# Designing a nanobody against a DUF6878 domain-containing protein from Sphingorhabdus

Target: MNDFSQLAANYLAGQAERSAIADQEIVAMKAVLLPQLAAHGILTVEIRFDGYGDSGAIEEISFFGANGKVMECPDVDVACKGKDAVKLASLLEDFAYEALERHHGGWEINEGAFGELLIDVADASFQLDCNLRFISHDSHSTEL

Starting nanobody (numbered sequentially, like the target): EVQLVESGGGLVQAGGSLRLSCVASGITRGLRRAAWYRQPPGNERDWVATIRTFVEDYADSVKGRFTVSRDNAKNTLYLQMNSLEPEDTATYYCWDEYRKIWGQGTLVTVSS

Backbone model:
Amino acid sequence: MNDFSQLAANYLAGQAERSAIADQEIVAMKAVLLPQLAAHGILTVEIRFDGYGDSGAIEEISFFGANGKVMECPDVDVACKGKDAVKLASLLEDFAYEALERHHGGWEINEGAFGELLIDVADASFQLDCNLRFISHDSHSTEL
Amino acid sequence: EVQLVESGGGLVQAGGSLRLSCVASGITRGLRRAAWYRQPPGNERDWVATIRTFVEDYADSVKGRFTVSRDNAKNTLYLQMNSLEPEDTATYYCWDEYRKIWGQGTLVTVSS
């Protein structure tokens, strides 16, 4: 194996390890989020995001209960690694950023992306709808 | 401006212990996606440990000897290094993966 092949192999191994940690974190987040949301009567969470330039933001987090009733964001602390705690709303933001980075890295740079993450608590369903922006052009020639 | 400043490096005998600190300034949400890396003399920067909200993980070479931890109230990341070996000699860097920034590094030298 030449030096380029070894460098490429080392890079790919490092990237695979970072991806595995991200996947483990996402699984752990789901396991914490779902019971907390259910305990507060929340059936659906809608997280809207928009990334552009070299920035991105969670624009809005909406909570819905039975029969589509609009709910307030629960003000609760969730236990973390090392006896830290995090607000449930902050954990939802973190989840969205983790999912975006894992599946759509770079969503916040250049033309970026926008969309929403939908959590169905009863089905334990997390659906990320991401709309990537493109620059395109339409070329025309006319003989004068 | 966000900055990461490592401290706690120094000279230690093999078998000894050191605790590194990384203090983040200019942040409001803590060090949520943080890691430690090290660069042995004349070598590339290698991953050491990662801490997330619910997960921590370690390079095989330091498992059981090193412990990463975090105090978000102080915006501080820690690395407890026990049973140090000469092969642990390196400049240690903290890494904020969310903001894509490195600290300046702190040198650890382990003598036999």

All structures and binding changes here are a computer model's assessment of predicted interfaces, not measurements.

## Round 1: D57E

The binder's Asp57, in CDR2, rests against the target's Ile21 and lies near the like-charged Glu17. What happens if it is lengthened to glutamate?

Prediction: The effect is neutral, so the starting design remains the parent, the best design so far. Glu57 still touches Ile21 and no longer sits close to Glu17, which suggests that this repulsion costs little.

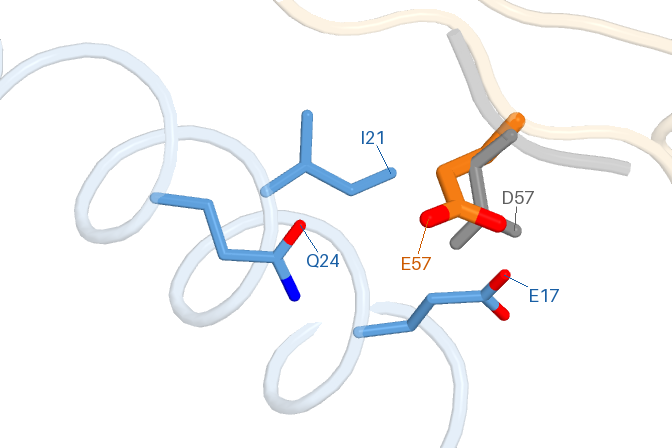
D57E near the target's Glu17, Ile21 and Gln24, with the old side chain gray, the new one orange and target residues blue. Dashes in these pictures mark polar contacts in a single prediction; the text goes by what most predictions agree on, which may be fewer bonds.

## Round 2: R52N

Arg52, in the binder's CDR2, lies along the target's helical Ile21, Ala22 and Glu25 and forms a salt bridge with Glu98. How does a short, neutral asparagine fare here?

Prediction: The effect is negative, and the parent stays. No reliable binding arrangement emerges. Asparagine probably cannot replace either arginine's reach toward Glu98 or its broad contact with the helix.

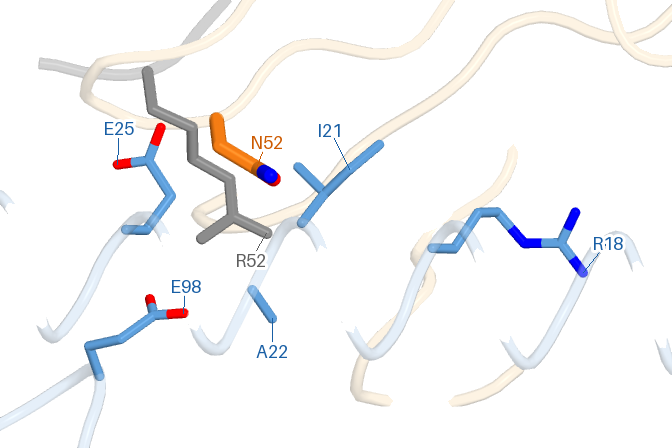
R52N beside the target's Ile21, Ala22, Glu25 and Glu98.

## Round 3: F54W

The binder's Phe54, also in CDR2, nestles among the target's Glu25, Ala28, Met29, Val32, Cys80 and Leu91, while its backbone hydrogen-bonds to Glu25. What does tryptophan's larger ring do in this mostly hydrophobic pocket?

Prediction: The mutation has a strongly negative effect and is dropped. The model cannot place the binder with confidence, plausibly because the pocket is too small for a double ring.

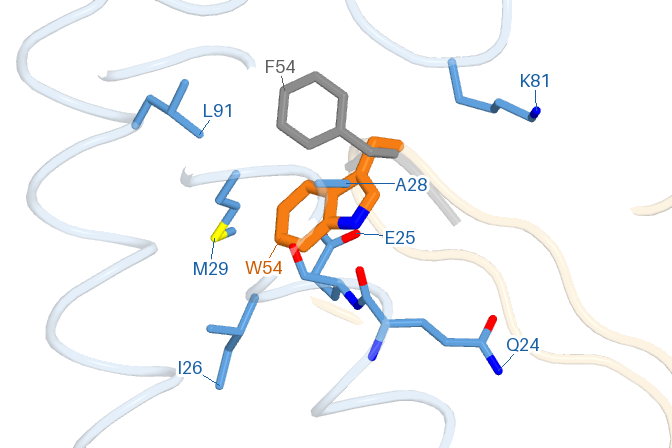
F54W laid onto the parent's pose, among the target's Glu25, Ala28, Met29 and Leu91.

## Round 4: F54L

What if the binder's Phe54, in that same pocket, becomes leucine, a smaller hydrophobic residue with no ring?

Prediction: Little changes overall, and Phe54 stays. Leu54 keeps the backbone hydrogen bond and touches the target's Ala28, Met29 and Val32, but not Cys80 or Leu91. The binder shifts, and its Arg32 and Thr53 give up some contacts. A medium-sized hydrophobic side chain seems sufficient, aromatic or not.

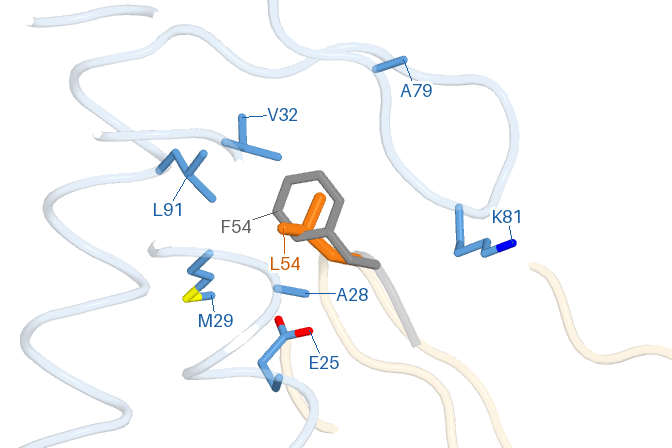
F54L among the target's Glu25, Ala28, Met29, Val32 and Leu91.

## Round 5: R52Q

Glutamine is uncharged and somewhat longer than asparagine. How does it do in place of the binder's Arg52, which spans the target's Ile21, Ala22, Glu25 and Glu98?

Prediction: It has a negative effect, so the parent is unchanged. The binding mode is uncertain. An amide likely offers neither the charge to pair with Glu98 nor enough surface to compensate.

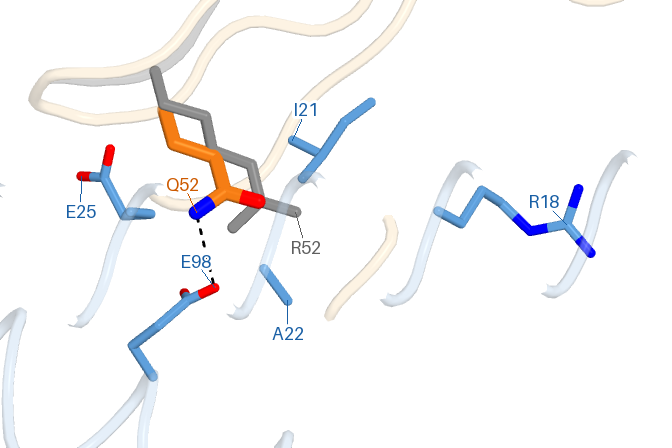
R52Q with the target's Ile21, Ala22, Glu25 and Glu98.

## Round 6: V55Y

Val55, in the binder's CDR2, sits against the target's Gln24 and Glu25 and hydrogen-bonds to Glu25 through its backbone. What follows from putting tyrosine here?

Prediction: The effect is strongly negative, and valine is retained. No trustworthy pose is found. With the backbone held so close to the helix, a bulky ring may have nowhere to go without displacing the loop.

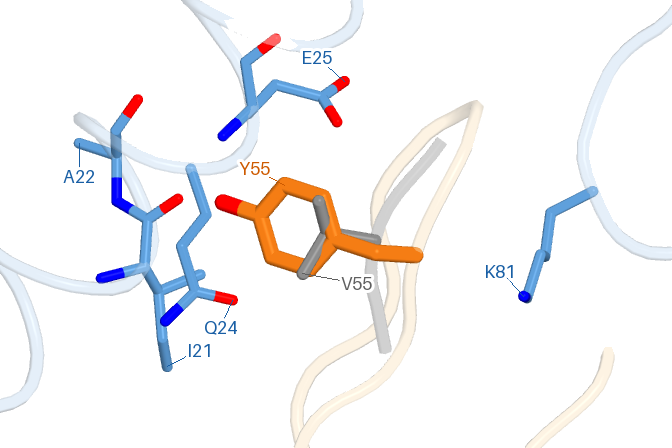
V55Y laid onto the parent's pose, near the target's Ile21, Gln24 and Glu25.

## Round 7: F54G

Glycine keeps a backbone that can hydrogen-bond to the target's Glu25 but has no side chain. What happens when it replaces the binder's Phe54 in the hydrophobic pocket?

Prediction: A large negative effect rules it out, and the model settles on no dependable complex. Glycine would leave the pocket empty and loosen the loop. Alongside the leucine and tryptophan results, this suggests the pocket needs filling, but only to a point.

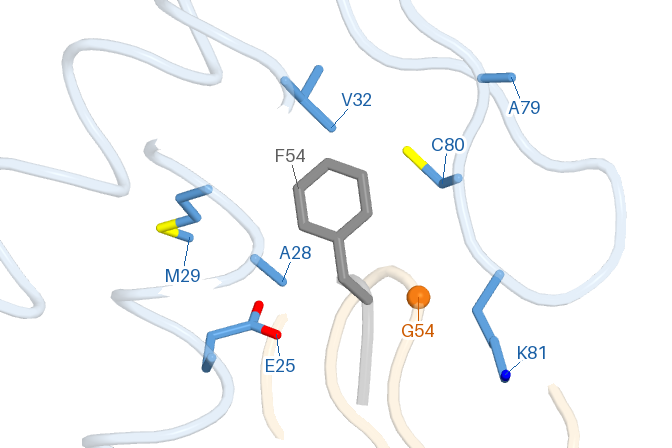
F54G laid onto the parent's pose, by the target's Ala28, Met29, Val32 and Cys80.

## Round 8: R52H

Histidine offers a small, polar, mostly uncharged ring. How does it compare with the binder's Arg52, which touches the target's Ile21, Ala22 and Glu25 and pairs with Glu98?

Prediction: The result is negative, and arginine stays. The binder's placement is again unreliable. Like the amides, histidine may be too short to span the gap between the two target helices.

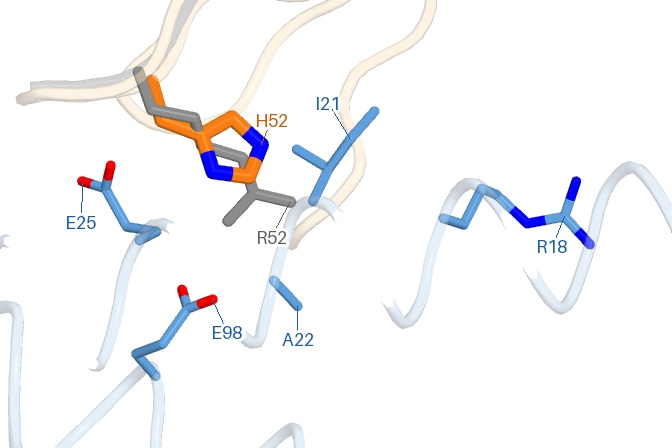
R52H facing the target's Ile21, Ala22, Glu25 and Glu98.

## Round 9: R52Y

Tyrosine brings a longer, uncharged aromatic side chain. What does it do to the binder's position 52, where arginine links the target's Glu25 helix to Glu98?

Prediction: The effect is neutral, and the parent is kept. Tyr52 contacts the target's Ile21, Glu25 and Glu98 without a salt bridge, so length and surface can apparently substitute for charge. Elsewhere, the binder's Trp47 and Thr50 lose contacts, and its Glu97 comes near the target's like-charged Glu101.

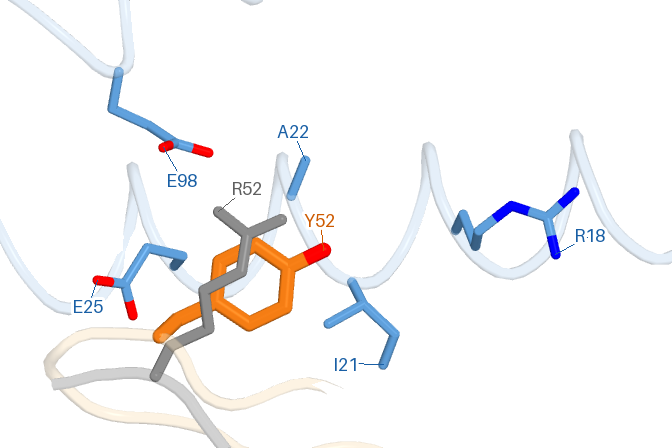
R52Y alongside the target's Ile21, Glu25 and Glu98.

## Round 10: T53K

The binder's Thr53, in CDR2, hydrogen-bonds to the target's Glu25 through both side chain and backbone, touches Cys80, and bonds backbone to backbone with Lys81. How does a long, positive lysine fare here?

Prediction: Its effect is negative, and it is not carried forward. The model gives no convincing pose. Although the target's acidic residues are nearby, the site is probably too confined for lysine.

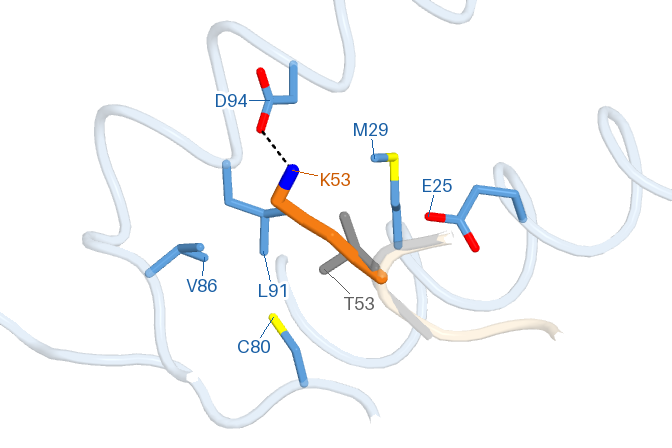
T53K among the target's Glu25, Cys80, Leu91 and Asp94.

## Round 11: E97Y

Glu97, in the binder's CDR3, makes no consistent contact with the target. What comes of exchanging it for tyrosine?

Prediction: The effect is strongly positive, and this design becomes the parent. Tyr97 lies against the target's Glu101 and hydrogen-bonds to it. The gain likely comes from adding that contact while removing a negative charge near an acidic helix.

Other contacts adjust too. The binder's Trp47 moves from the target's Glu17 to Arg18, Glu56 forms a salt bridge with Lys81, and Arg52 presses closer to Glu98. The binder's Thr50 and Arg52 both leave Ile21.

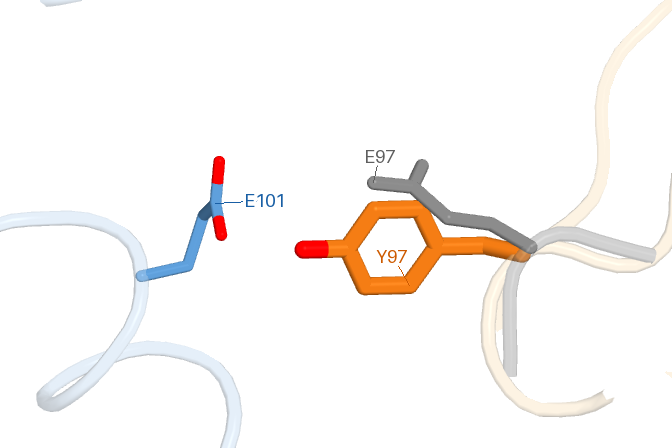
E97Y beside the target's Glu101, with the old binder laid onto the new pose.

## Round 12: R32N

In the new parent, the binder's CDR1 residue Arg32 hydrogen-bonds to the target's Ser90 and forms salt bridges with Glu93 and Asp94. What is the effect of asparagine here?

Prediction: There is no appreciable change, and Arg32 stays. Asn32 touches and hydrogen-bonds to Asp94. The binder's Arg33 gains contact with the target's Glu98, as does its Tyr98 with Asp94, while its Glu56 loses Lys81. These gains may offset the lost salt bridges.

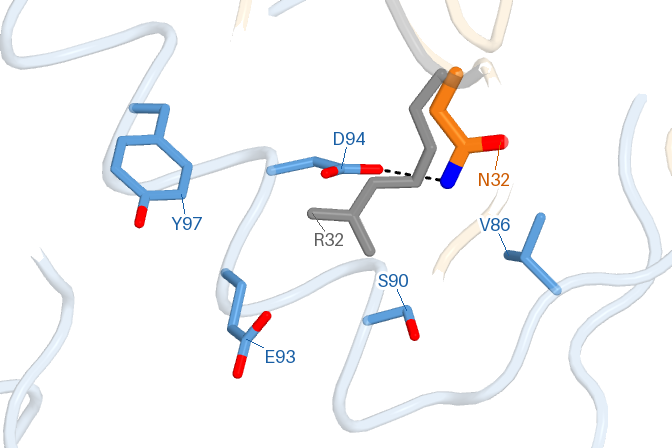
R32N near the target's Ser90, Glu93 and Asp94.

## Round 13: T53N

The binder's Thr53 now touches the target's Cys80 and hydrogen-bonds to Glu25 through its backbone. How does asparagine, polar and a little longer, compare?

Prediction: The effect is positive, so T53N joins E97Y in the parent. Asn53 keeps both interactions and adds contact with the target's Leu91, a hydrogen bond to Asp94 and a backbone-to-backbone bond with Lys81. Its amide seems long enough to reach Asp94, yet compact enough to fit where lysine apparently cannot.

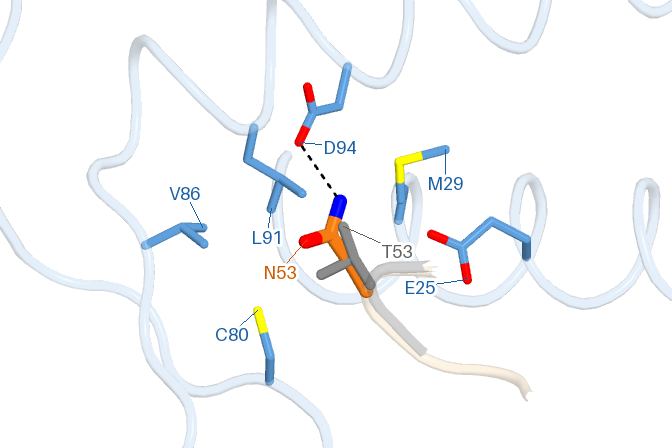
T53N with the target's Glu25, Cys80, Leu91 and Asp94.

## Round 14: E56V

Glu56, in the binder's CDR2, forms a salt bridge with Lys81 in a target loop. What happens with a branched, hydrophobic valine instead?

Prediction: The effect is sharply negative, leaving the parent as it is, and no credible pose emerges. Lost charge pairing may contribute, but that bridge also disappears with R32N at no net cost. Valine might additionally disturb the shape of CDR2.

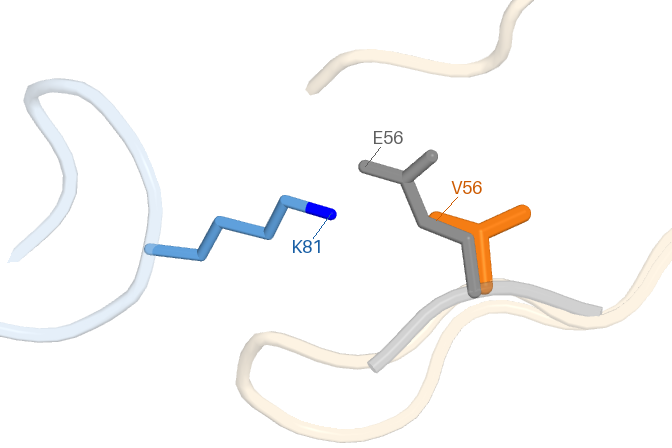
E56V laid onto the parent's pose, next to the target's Lys81.

## Round 15: Y98N

The binder's Tyr98, in CDR3, leans against the target's Tyr97. What does replacing its ring with asparagine's small amide do?

Prediction: This has a strongly negative effect and is discarded. The binder adopts a different pose, with Asn98 hydrogen-bonding to the target's Ser55 and the backbone of Gly56. The aromatic contact probably helps hold the original orientation, and the new bonds do not appear to make up for it.

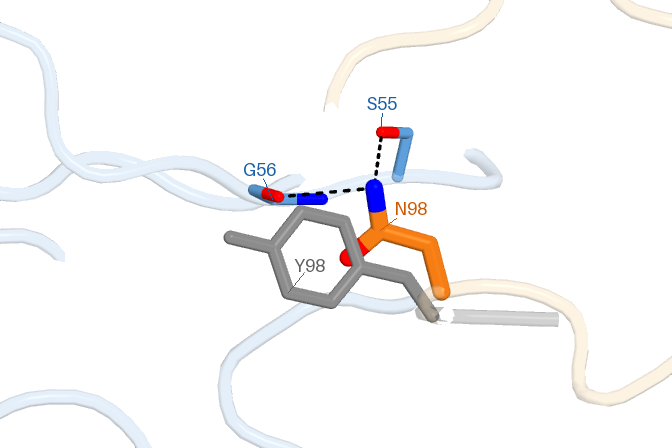
Y98N by the target's Ser55 and Gly56, with the old binder laid onto the new pose.

## Round 16: R99K

Arg99, in the binder's CDR3, has no persistent contact with the target. How does the design respond to lysine, which keeps the positive charge?

Prediction: The effect is positive, and R99K is carried forward with E97Y and T53N. Lys99 makes no stable target contact either, so the contacts do not explain the gain.

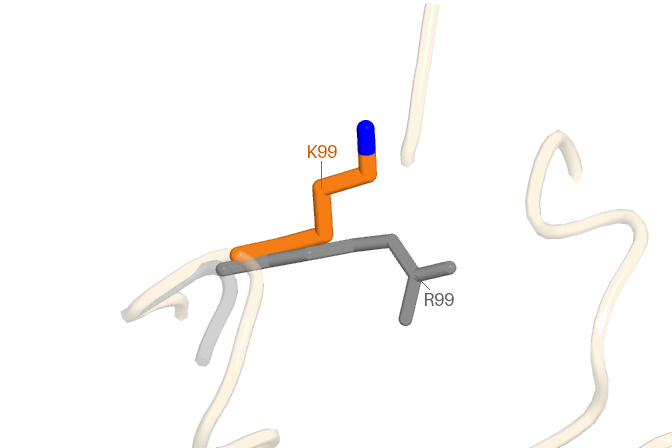
R99K, with no target residue close enough to be drawn.

## Round 17: D57G

The binder's Asp57 now touches the target's Ile21 and forms a salt bridge with Arg18, while remaining near Glu17. What if glycine removes the side chain?

Prediction: The net effect is neutral, so Asp57 remains. Gly57 only grazes Ile21. The binder's Trp47 gains contact with the target's Glu17 and Ile21, its Arg33 trades a salt bridge with Glu101 for contact with the target's Tyr97, and its Arg32 and Arg52 lose some packing. Giving up an attraction and a repulsion together may roughly balance out.

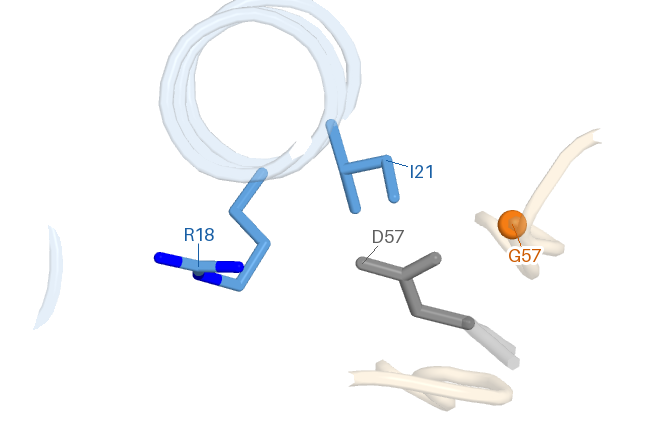
D57G near the target's Arg18 and Ile21.

## Round 18: R52V

In this parent, the binder's Arg52 lies against the target's Ala22, Glu25 and Glu98, with a salt bridge to Glu98. How does a short, hydrophobic valine do?

Prediction: The effect is negative, and arginine is kept. Val52 touches only Glu25, and the pose shifts. The binder's Thr50, Ile51 and Asn53 pick up contacts, but its Arg33 loses the target's Glu101, Trp47 loses Arg18, and Ile51 loses Lys83. Insufficient reach is again the likely cause.

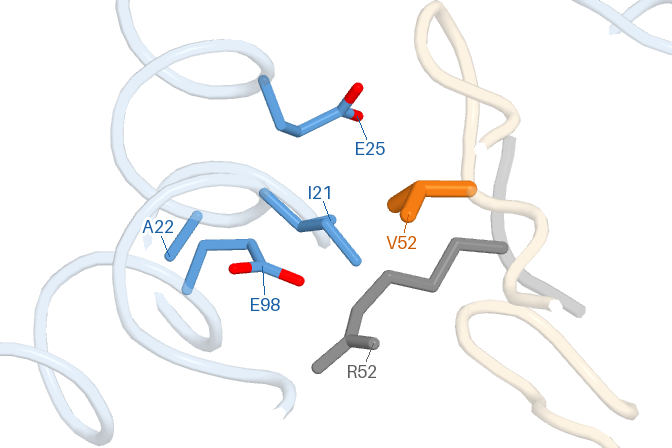
R52V with the target's Ile21, Ala22, Glu25 and Glu98.

## The resulting design

The best design carries T53N/E97Y/R99K. Its predicted effect relative to the start is strongly positive, and its interface is modelled with confidence.

Sequence: EVQLVESGGGLVQAGGSLRLSCVASGITRGLRRAAWYRQPPGNERDWVATIRNFVEDYADSVKGRFTVSRDNAKNTLYLQMNSLEPEDTATYYCWDYYKKIWGQGTLVTVSS

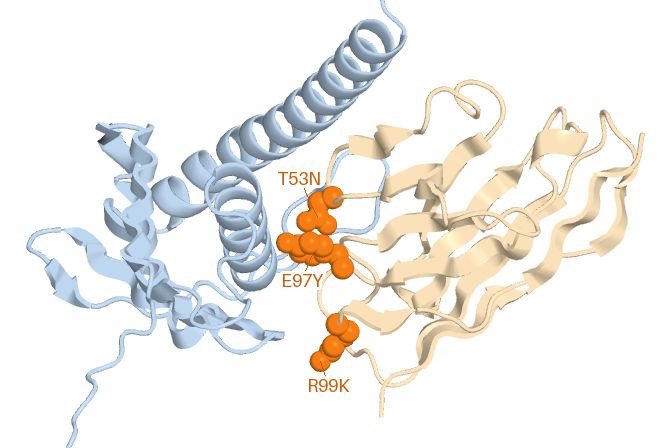
The final complex, with the target pale blue, the binder pale orange and the side chains that differ from the start as orange spheres.

## What this target wants from a binder

The predictions favor a close-fitting CDR2, with the backbone of binder positions 53 to 55 hydrogen-bonded to the target's Glu25. Position 54 needs a medium-sized hydrophobic residue, phenylalanine or leucine, for the pocket around the target's Ala28, Met29 and Val32. Position 53 does best with asparagine, which reaches the target's Asp94. Position 52 needs a long side chain, arginine or tyrosine, extending to the target's Glu98. Valine suits 55, and glutamate suits 56, facing the target's loop containing Lys81 and Lys83.

Along the target's acidic helix, the predictions favor tyrosines at binder positions 97 and 98, the first against Glu101 and the second against Asp94 and the target's own Tyr97. Lysine is preferred at 99, for no evident reason. The binder's Arg29, Arg32 and Arg33 supply complementary charge, though 32 also accepts asparagine. Position 57 tolerates aspartate, glutamate or glycine.

In the binder, the predictions advise against shorter side chains at 52, lysine at 53, tryptophan or glycine at 54, tyrosine at 55, valine at 56, glutamate at 97 and asparagine at 98.